# Side-chain replacements in a nanobody against a bacteriocin immunity protein

The starting design is a 125-residue nanobody that sits against a largely helical surface of a bacteriocin immunity protein from Lactobacillales, using all three CDRs and part of its framework.

Target: MSRSEKAKAMMDQISRAYGDREVKRYPEVQKLLLENAQLLEKTEDCGLVATKICKGLALFALAHQPDFPKALGELHNQLKKEATKYDATALATILLPMWF

Starting nanobody: EVQLLESGGGLVQPGGSLRLSCAASGFIGDDEIMSWVRQAPGKGPEWVSGIYWDADLTYYARSVKGRFTISRDNSKNTLYLQMNSLRAEDTAVYYCARIKVEFPPGYVIWRLLYRGQGTLVTVSS

The predicted pose of the binder on its target:
């Protein structure tokens, strides 16, 4: 898939999340998605755009538990492969109840 | 091995301010969220604020937005939490933590990579 074709596909994914009814309730996410859609249109840099969106969504998820819109989790998972060049995945899985 | 050392806690009156520090030893990955998490007596842990180290992207829990400011100093490998307009309900042990967020199909979880020993903040008259 060419750079332009990947950028077009990613733009479609971002647009679907942007238009989601639950996502529209969160102006911060609307801004995140719109700014990165503009960056994608200008640069066609899928790796950068996917990285910025995935990081923004992770922070948003922490701030808005448990009301995180499903469409944003789907967007994250669609973009994840383009975003992650390096993943120092946590070697220990510690669920919140075992925090302390 | 990475260690996190919190400091700056103490006793303060309502409306007062404190600044917490967290000195990190070792490298902080670009996929990690450096966070402040607090635990009030008899309650579960509550995520307060976080920052992606490399992107300077920050977020706040609704309960502290507008009153708390998270920041970092890369030259000192140190995370800060400026707490203003403190309230009694802010009383808790505050932990510096390294967190990853994961999105399994249909839900969201977060994973604790590491946390420090904590610093106690007490807000009372």
């Amino acid at each position: 898939m060419s750079r332009s074709e990947k950028a077009k596909a990613m733009m479609d994914q971002i647009s679907r999340a942007y238009g989601d009814r639950e996502v529209k309730r969160y102006p911060e996410v609307q801004k995140l998605l719109l700014e990165n859609a503009q960056l994608l249109e200008k640069t066609e840099d899928c790796g950068l755009v996917a990285t910025k969106i995935c990081k923004g969504l992770a922070l948003f998820a922490l701030a808005h538990q448990p009301d995180f819109p499903k469409a944003l989790g789907e967007l994250h998972n669609q973009l994840k492969k383009e975003a992650t060049k390096y993943d120092a995945t946590a070697l220990a899985t510690i669920l919140l109840p075992m925090w302390f | 091995e990475v260690q996190l050392l919190e400091s700056g806690g103490g006793l303060v009156q309502p409306g007062g301010s404190l600044r917490l520090s967290c000195a990190a030893s070792g490298f902080i990955g670009d996929d990690e969220i450096m966070s402040w998490v607090r635990q009030a007596p008899g309650k579960g842990p509550e995520w307060v604020s976080g920052i992606y180290w490399d992107a300077d992207l920050t977020y706040y829990a609704r309960s502290v937005k507008g009153r708390f400011t998270i920041s970092r100093d890369n030259s000192k490998n140190t995370l800060y939490l400026q707490m203003n307009s403190l309230r009694a309900e802010d009383t808790a042990v505050y932990y510096c933590a390294r967190i990853k967020v994961e999105f399994p199909p249909g839900y969201v979880i977060w994973r604790l990579l590491y946390r420090g020993q904590g610093t106690l903040v007490t807000v009372s008259s």

Numbering runs sequentially along each chain, without an antibody scheme. The nanobody's Ile33, Trp47, Ile99, Val101 and Trp110 gather around target Leu62, while CDR2 covers target Lys55 and Leu59. From CDR3, Phe103 reaches toward the target's Phe68 and His76, and several framework residues meet target Trp99. The structures and binding changes described here all come from computation, and none has been measured.

## Trial 1: I99F

I99F, in CDR3, scores level with the starting design, which remains the incumbent. Phenylalanine keeps isoleucine's contact with target Leu62 and also reaches target Phe100. Contacts appear elsewhere too, including a salt bridge from binder Arg62 to target Glu28, without any net benefit.

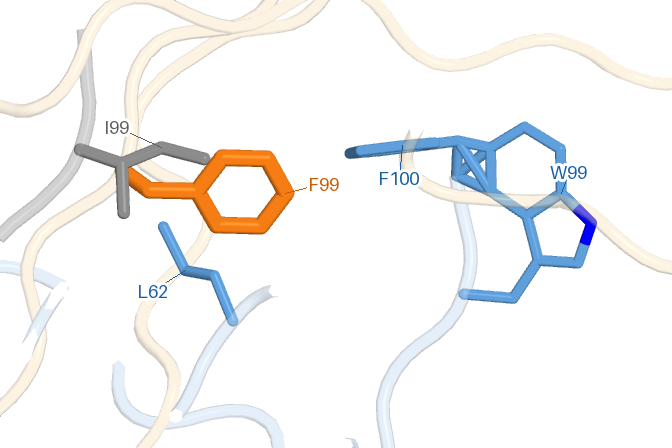
I99F beside target Leu62, Trp99 and Phe100, with the old side chain gray, the new one orange and target residues blue. The close-ups each come from a single predicted structure, whose polar contacts are dashed; the text counts only contacts that most of the models share.

## Trial 2: Y59Q

With Y59Q, in CDR2, the nanobody is predicted to bind better and becomes the incumbent. Tyrosine lies against target Glu28, Leu59, Phe60 and Ala63. Glutamine gives up Phe60, keeps Leu59 and Ala63, and hydrogen-bonds to Glu28. An amide donor probably suits that carboxylate better than an adjacent aromatic ring does.

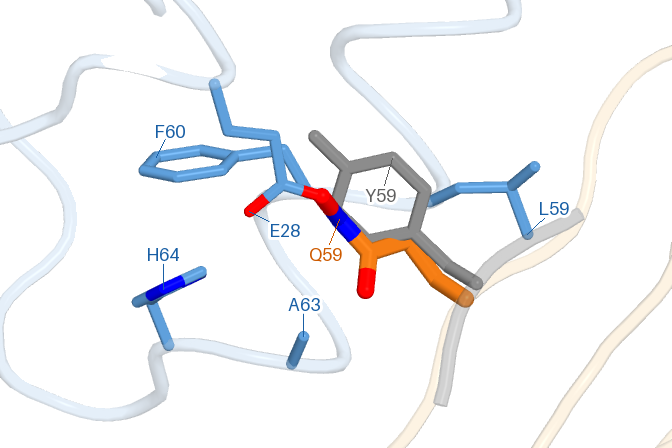
Y59Q with target Glu28, Leu59, Phe60, Ala63 and His64.

## Trial 3: G106D/V108T

The CDR3 pair G106D/V108T leaves predicted binding about the same and is not kept. Asp106 forms a salt bridge to target Lys70, where glycine has no lasting partner. However, Thr108 only grazes target Phe68, on which valine rests, and the repositioned binder's Phe103 loses target Ala58. Gains and losses may cancel.

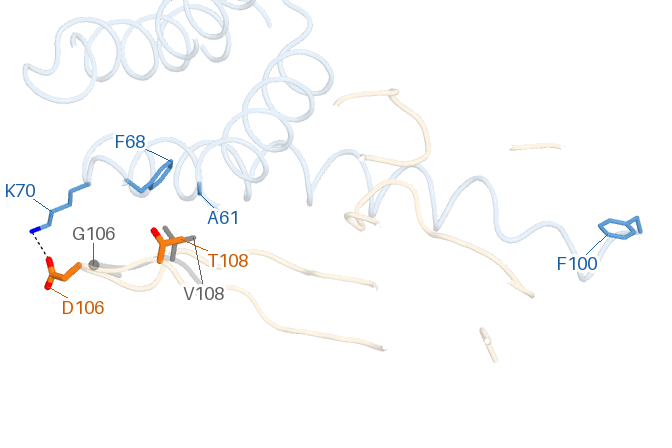
G106D/V108T with target Ala61, Phe68, Lys70 and Phe100.

## Trial 4: I109L

I109L scores alongside the incumbent and is set aside. Neither isomer holds a contact with the target from this CDR3 position, consistent with a neutral exchange.

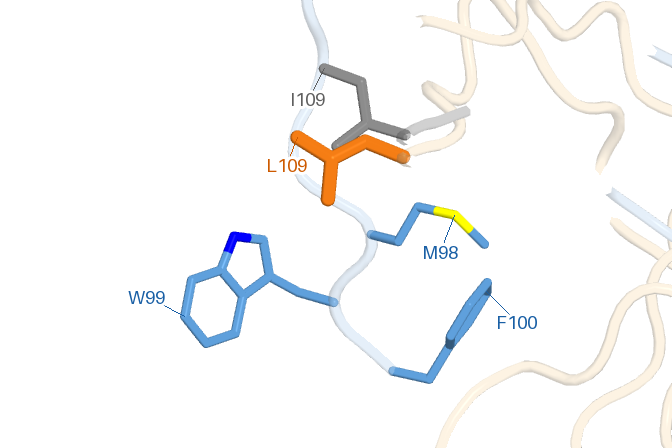
I109L with target Met98, Trp99 and Phe100.

## Trial 5: G50F/Y52W

G50F/Y52W, in CDR2, scores far below the incumbent. Gly50 only brushes target Leu59, whereas Phe50 meets target Leu62, a contact that binder Trp47 loses. Trp52 retains tyrosine's partners and adds target Tyr86 and a hydrogen bond to the target's Lys55 backbone. The nanobody moves, suggesting that the added bulk disturbs its fit, though this trial cannot separate the replacements.

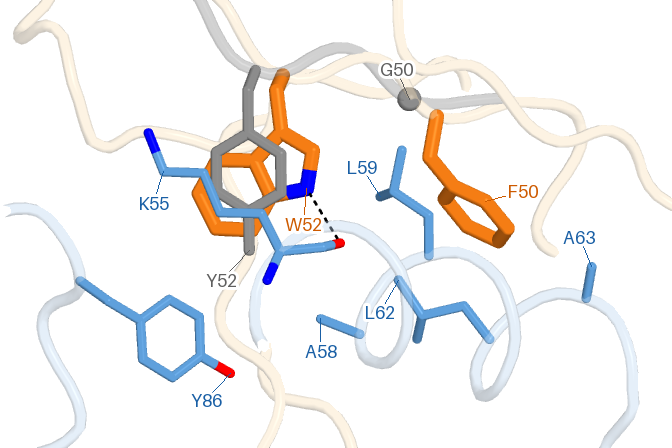
G50F/Y52W with target Lys55, Leu59, Leu62 and Tyr86.

## Trial 6: V108I

V108I makes no appreciable difference to predicted binding, so valine stays. The longer CDR3 side chain keeps target Phe68 and adds target Ala61 as the nanobody resettles, but the extra hydrophobic contact apparently counts for little.

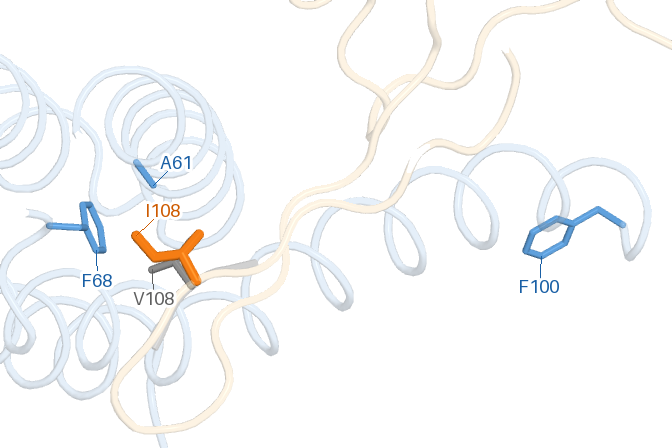
V108I with target Ala61, Phe68 and Phe100.

## Trial 7: R98L

R98L, at the base of CDR3, scores above the incumbent and is carried forward with Y59Q. Neither arginine nor leucine consistently touches the target. The binder sits differently, and its Tyr52 gains a hydrogen bond to the backbone of target Lys55. The effect is presumably indirect, perhaps through how CDR3 is supported.

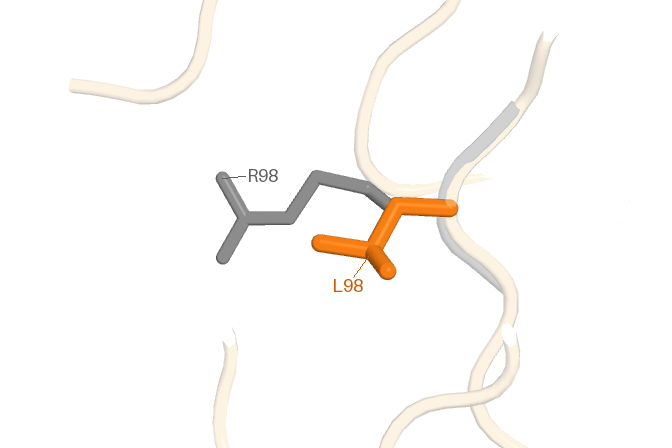
R98L, with the old binder laid onto the new pose and no target residue near enough to draw.

## Trial 8: P104S

The P104S variant is predicted to bind worse. Neither residue engages the target directly, but neighboring Phe103 trades target Ala61 for Leu57 and loses its backbone hydrogen bond to target Asn77. Proline's restricted backbone may hold this stretch of CDR3 in position.

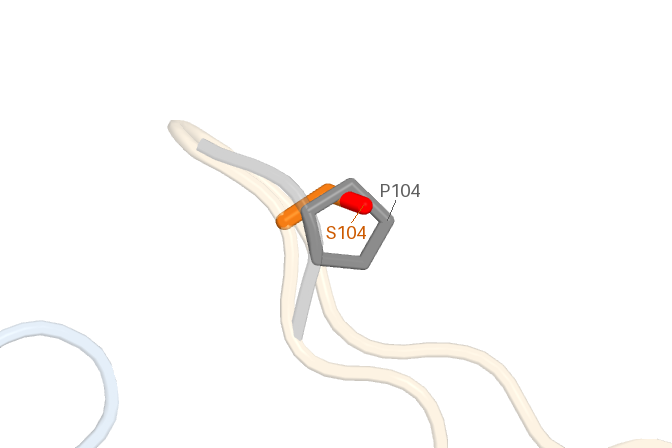
P104S, with the old binder overlaid on the new pose and no target residue in drawing range.

## Trial 9: D31E/I33L

In CDR1, D31E/I33L scores about even with the incumbent and is not retained. Glu31 hydrogen-bonds to target Thr84, where the shorter aspartate has no steady partner. Leu33 keeps target Leu59 but lacks isoleucine's contact with Ala58. In the altered pose, binder Tyr52 loses its hydrogen bond and binder Asp30 approaches the like-charged target Asp87, possibly offsetting the gain.

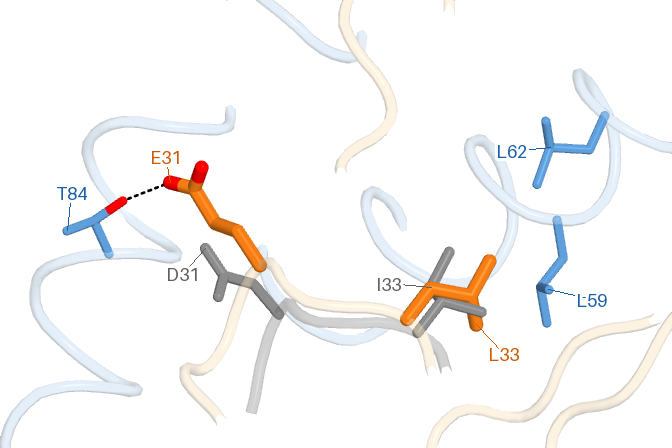
D31E/I33L with target Leu59, Leu62 and Thr84, the old binder laid onto the new pose.

## Trial 10: P104F

P104F scores below the incumbent. Like proline, phenylalanine finds no lasting target contact here. The binder moves, and its Phe103 again exchanges target Ala61 for Leu57 and loses the bond to target Asn77. Such different replacements causing the same disturbance point to the loss of proline itself.

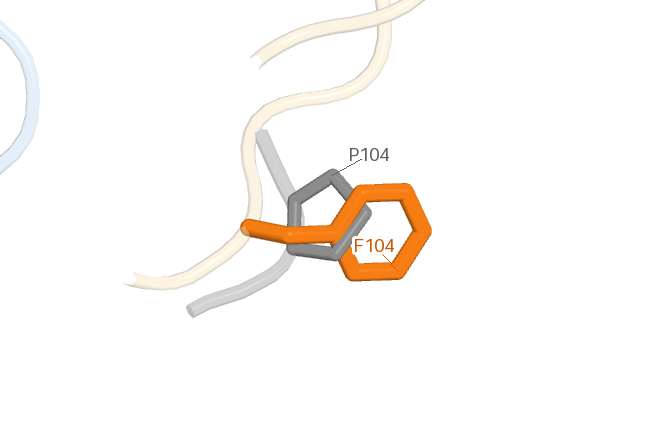
P104F, with the old binder superposed on the new pose and no target residue close enough to show.

## Trial 11: Y52Q/L112V

Predicted binding is essentially unchanged by Y52Q/L112V, and the incumbent stands. Despite a change of pose, Gln52 reproduces tyrosine's contacts with target Lys55 and Leu59, including the backbone hydrogen bond. In CDR3, Val112 gives up leucine's contacts with target Trp99 and Phe100. Neither the ring nor those contacts seem essential in this combination.

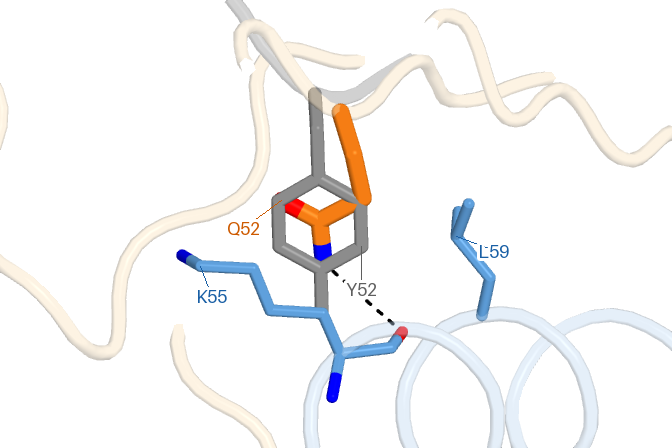
Y52Q with target Lys55 and Leu59, the old binder laid onto the new pose.

## Trial 12: G50R

G50R is predicted to bind far worse. Arginine lies against target Leu59 and Leu62, where glycine takes up almost no room. The binder is displaced, its Trp47 losing target Leu62 and Ala63 and its Ile33 losing target Ala58. As with Phe50, a large side chain appears to come between Trp47 and the helix.

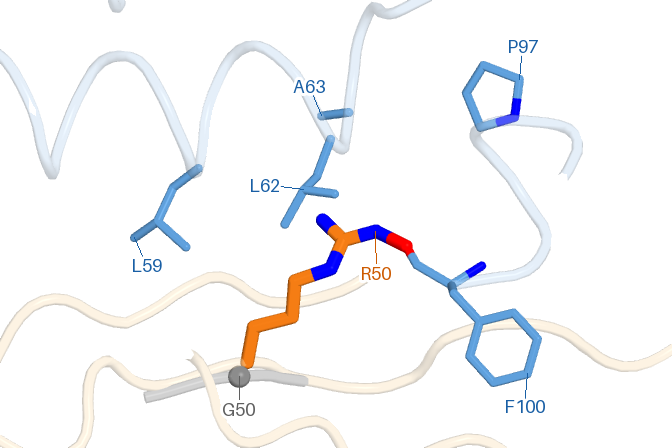
G50R with target Leu59, Leu62 and Ala63, the old binder overlaid on the new pose.

## Trial 13: F103K

With F103K, the design scores far below the incumbent. Phe103 nestles among target Ala58, Ala61, Phe68 and His76, its backbone bonded to Asn77. The lysine variant cannot be placed reliably, so its contacts are unknown, but a flexible, charged chain is probably a poor substitute in this largely nonpolar site.

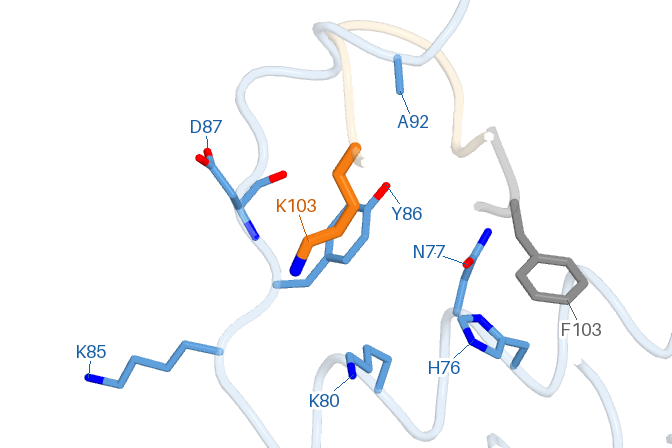
F103K laid onto the earlier design's pose, with target residues including His76, Asn77, Lys80 and Tyr86.

## Trial 14: D31Y/I33L

D31Y/I33L is predicted to bind better and joins Y59Q/R98L in the incumbent. Unlike aspartate, Tyr31 rests against target Lys85 and Ala88, while Leu33 again keeps target Leu59 and drops Ala58. As the binder resettles, its Phe103 gains target Gly73, its Val108 leaves target Phe68, and its Asp30 and Tyr52 lose their hydrogen bonds to target Lys55. The D31E/I33L variant differs only at position 31, so with Leu33 present the advantage traces to tyrosine, plausibly through its broad contact with the target loop.

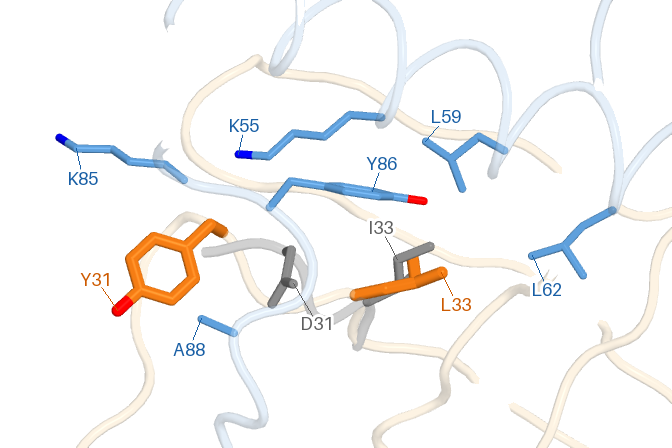
D31Y/I33L with target Leu59, Lys85, Tyr86 and Ala88, the old binder laid onto the new pose.

## Trial 15: Y31E/K100R

Y31E/K100R scores below the new incumbent. The pose changes, and Glu31 merely skims target Thr84, abandoning tyrosine's contacts with Lys85 and Ala88. In CDR3, Arg100 loses lysine's faint contact with target Asp87. Removing the ring is a likely cause, although arginine may contribute.

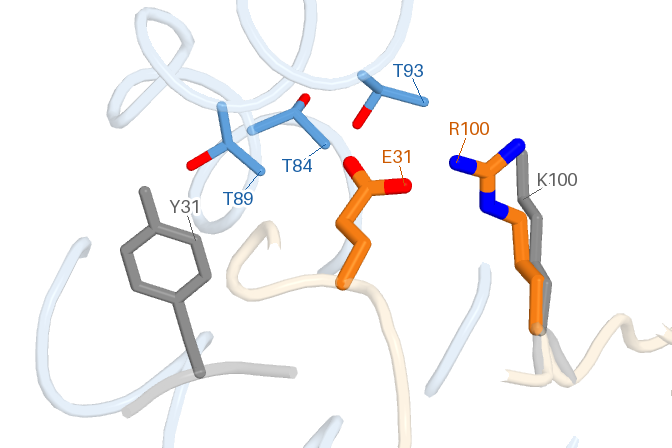
Y31E/K100R with target Thr84, Thr89 and Thr93, the old binder superposed on the new pose.

## Trial 16: V101P

The CDR3 replacement V101P is predicted to bind much worse. Valine touches both Ala58 and Leu62 of the target, whereas proline keeps only Ala58. The binder moves, and its Phe103 loses target Gly73. Lost hydrophobic contact and a newly constrained backbone could both be responsible.

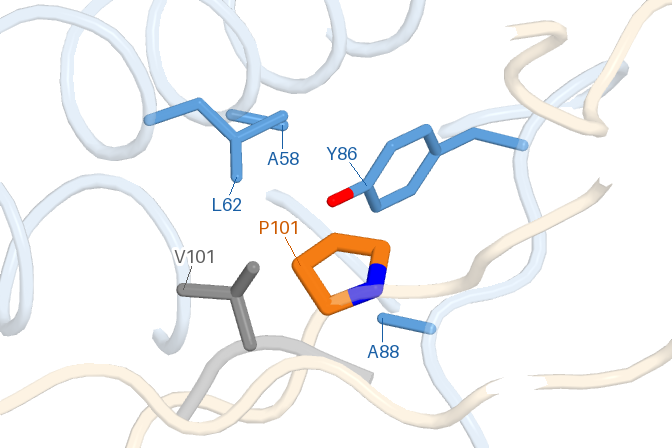
V101P with target Ala58, Leu62, Tyr86 and Ala88.

## The final design: D31Y/I33L/Y59Q/R98L

The best of the series is the trial 14 variant, D31Y/I33L/Y59Q/R98L. It is predicted to bind far better than the start, with moderate confidence in the modelled interface.

Final nanobody: EVQLLESGGGLVQPGGSLRLSCAASGFIGDYELMSWVRQAPGKGPEWVSGIYWDADLTQYARSVKGRFTISRDNSKNTLYLQMNSLRAEDTAVYYCALIKVEFPPGYVIWRLLYRGQGTLVTVSS

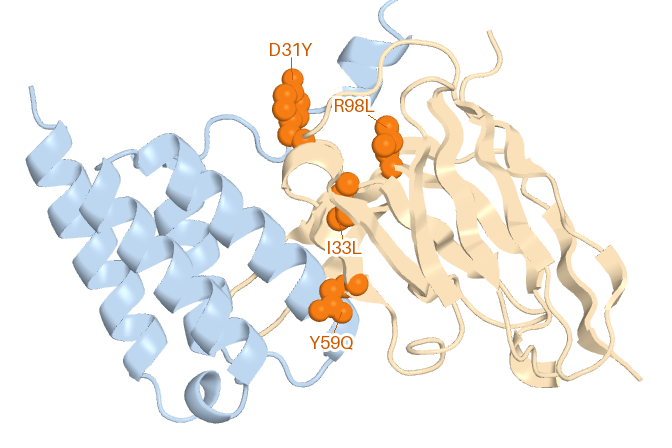
The final complex, with the target pale blue, the binder pale orange and side chains that differ from the start as orange spheres.

The predictions favor hydrophobic cover over the target's Ala58, Leu59, Leu62 and Ala63, supplied by binder Leu33, Trp47, Ile99, Val101 and Trp110, with Phe103 seated by target Phe68 and His76. Around this core, the preferred design pairs Gln59 with target Glu28, keeps the Asp54 salt bridge to target Lys55, and lays aromatic Tyr31 against target Lys85 and Ala88. Away from direct contact, the predictions prefer leucine to arginine at binder position 98, and proline at 104.

They disfavor bulk at binder position 50, lysine at 103 and proline at 101. Added contacts from larger hydrophobic residues at 99 or 108 bring no predicted gain, so a replacement is best judged by what happens to the whole interface as well as by what it touches.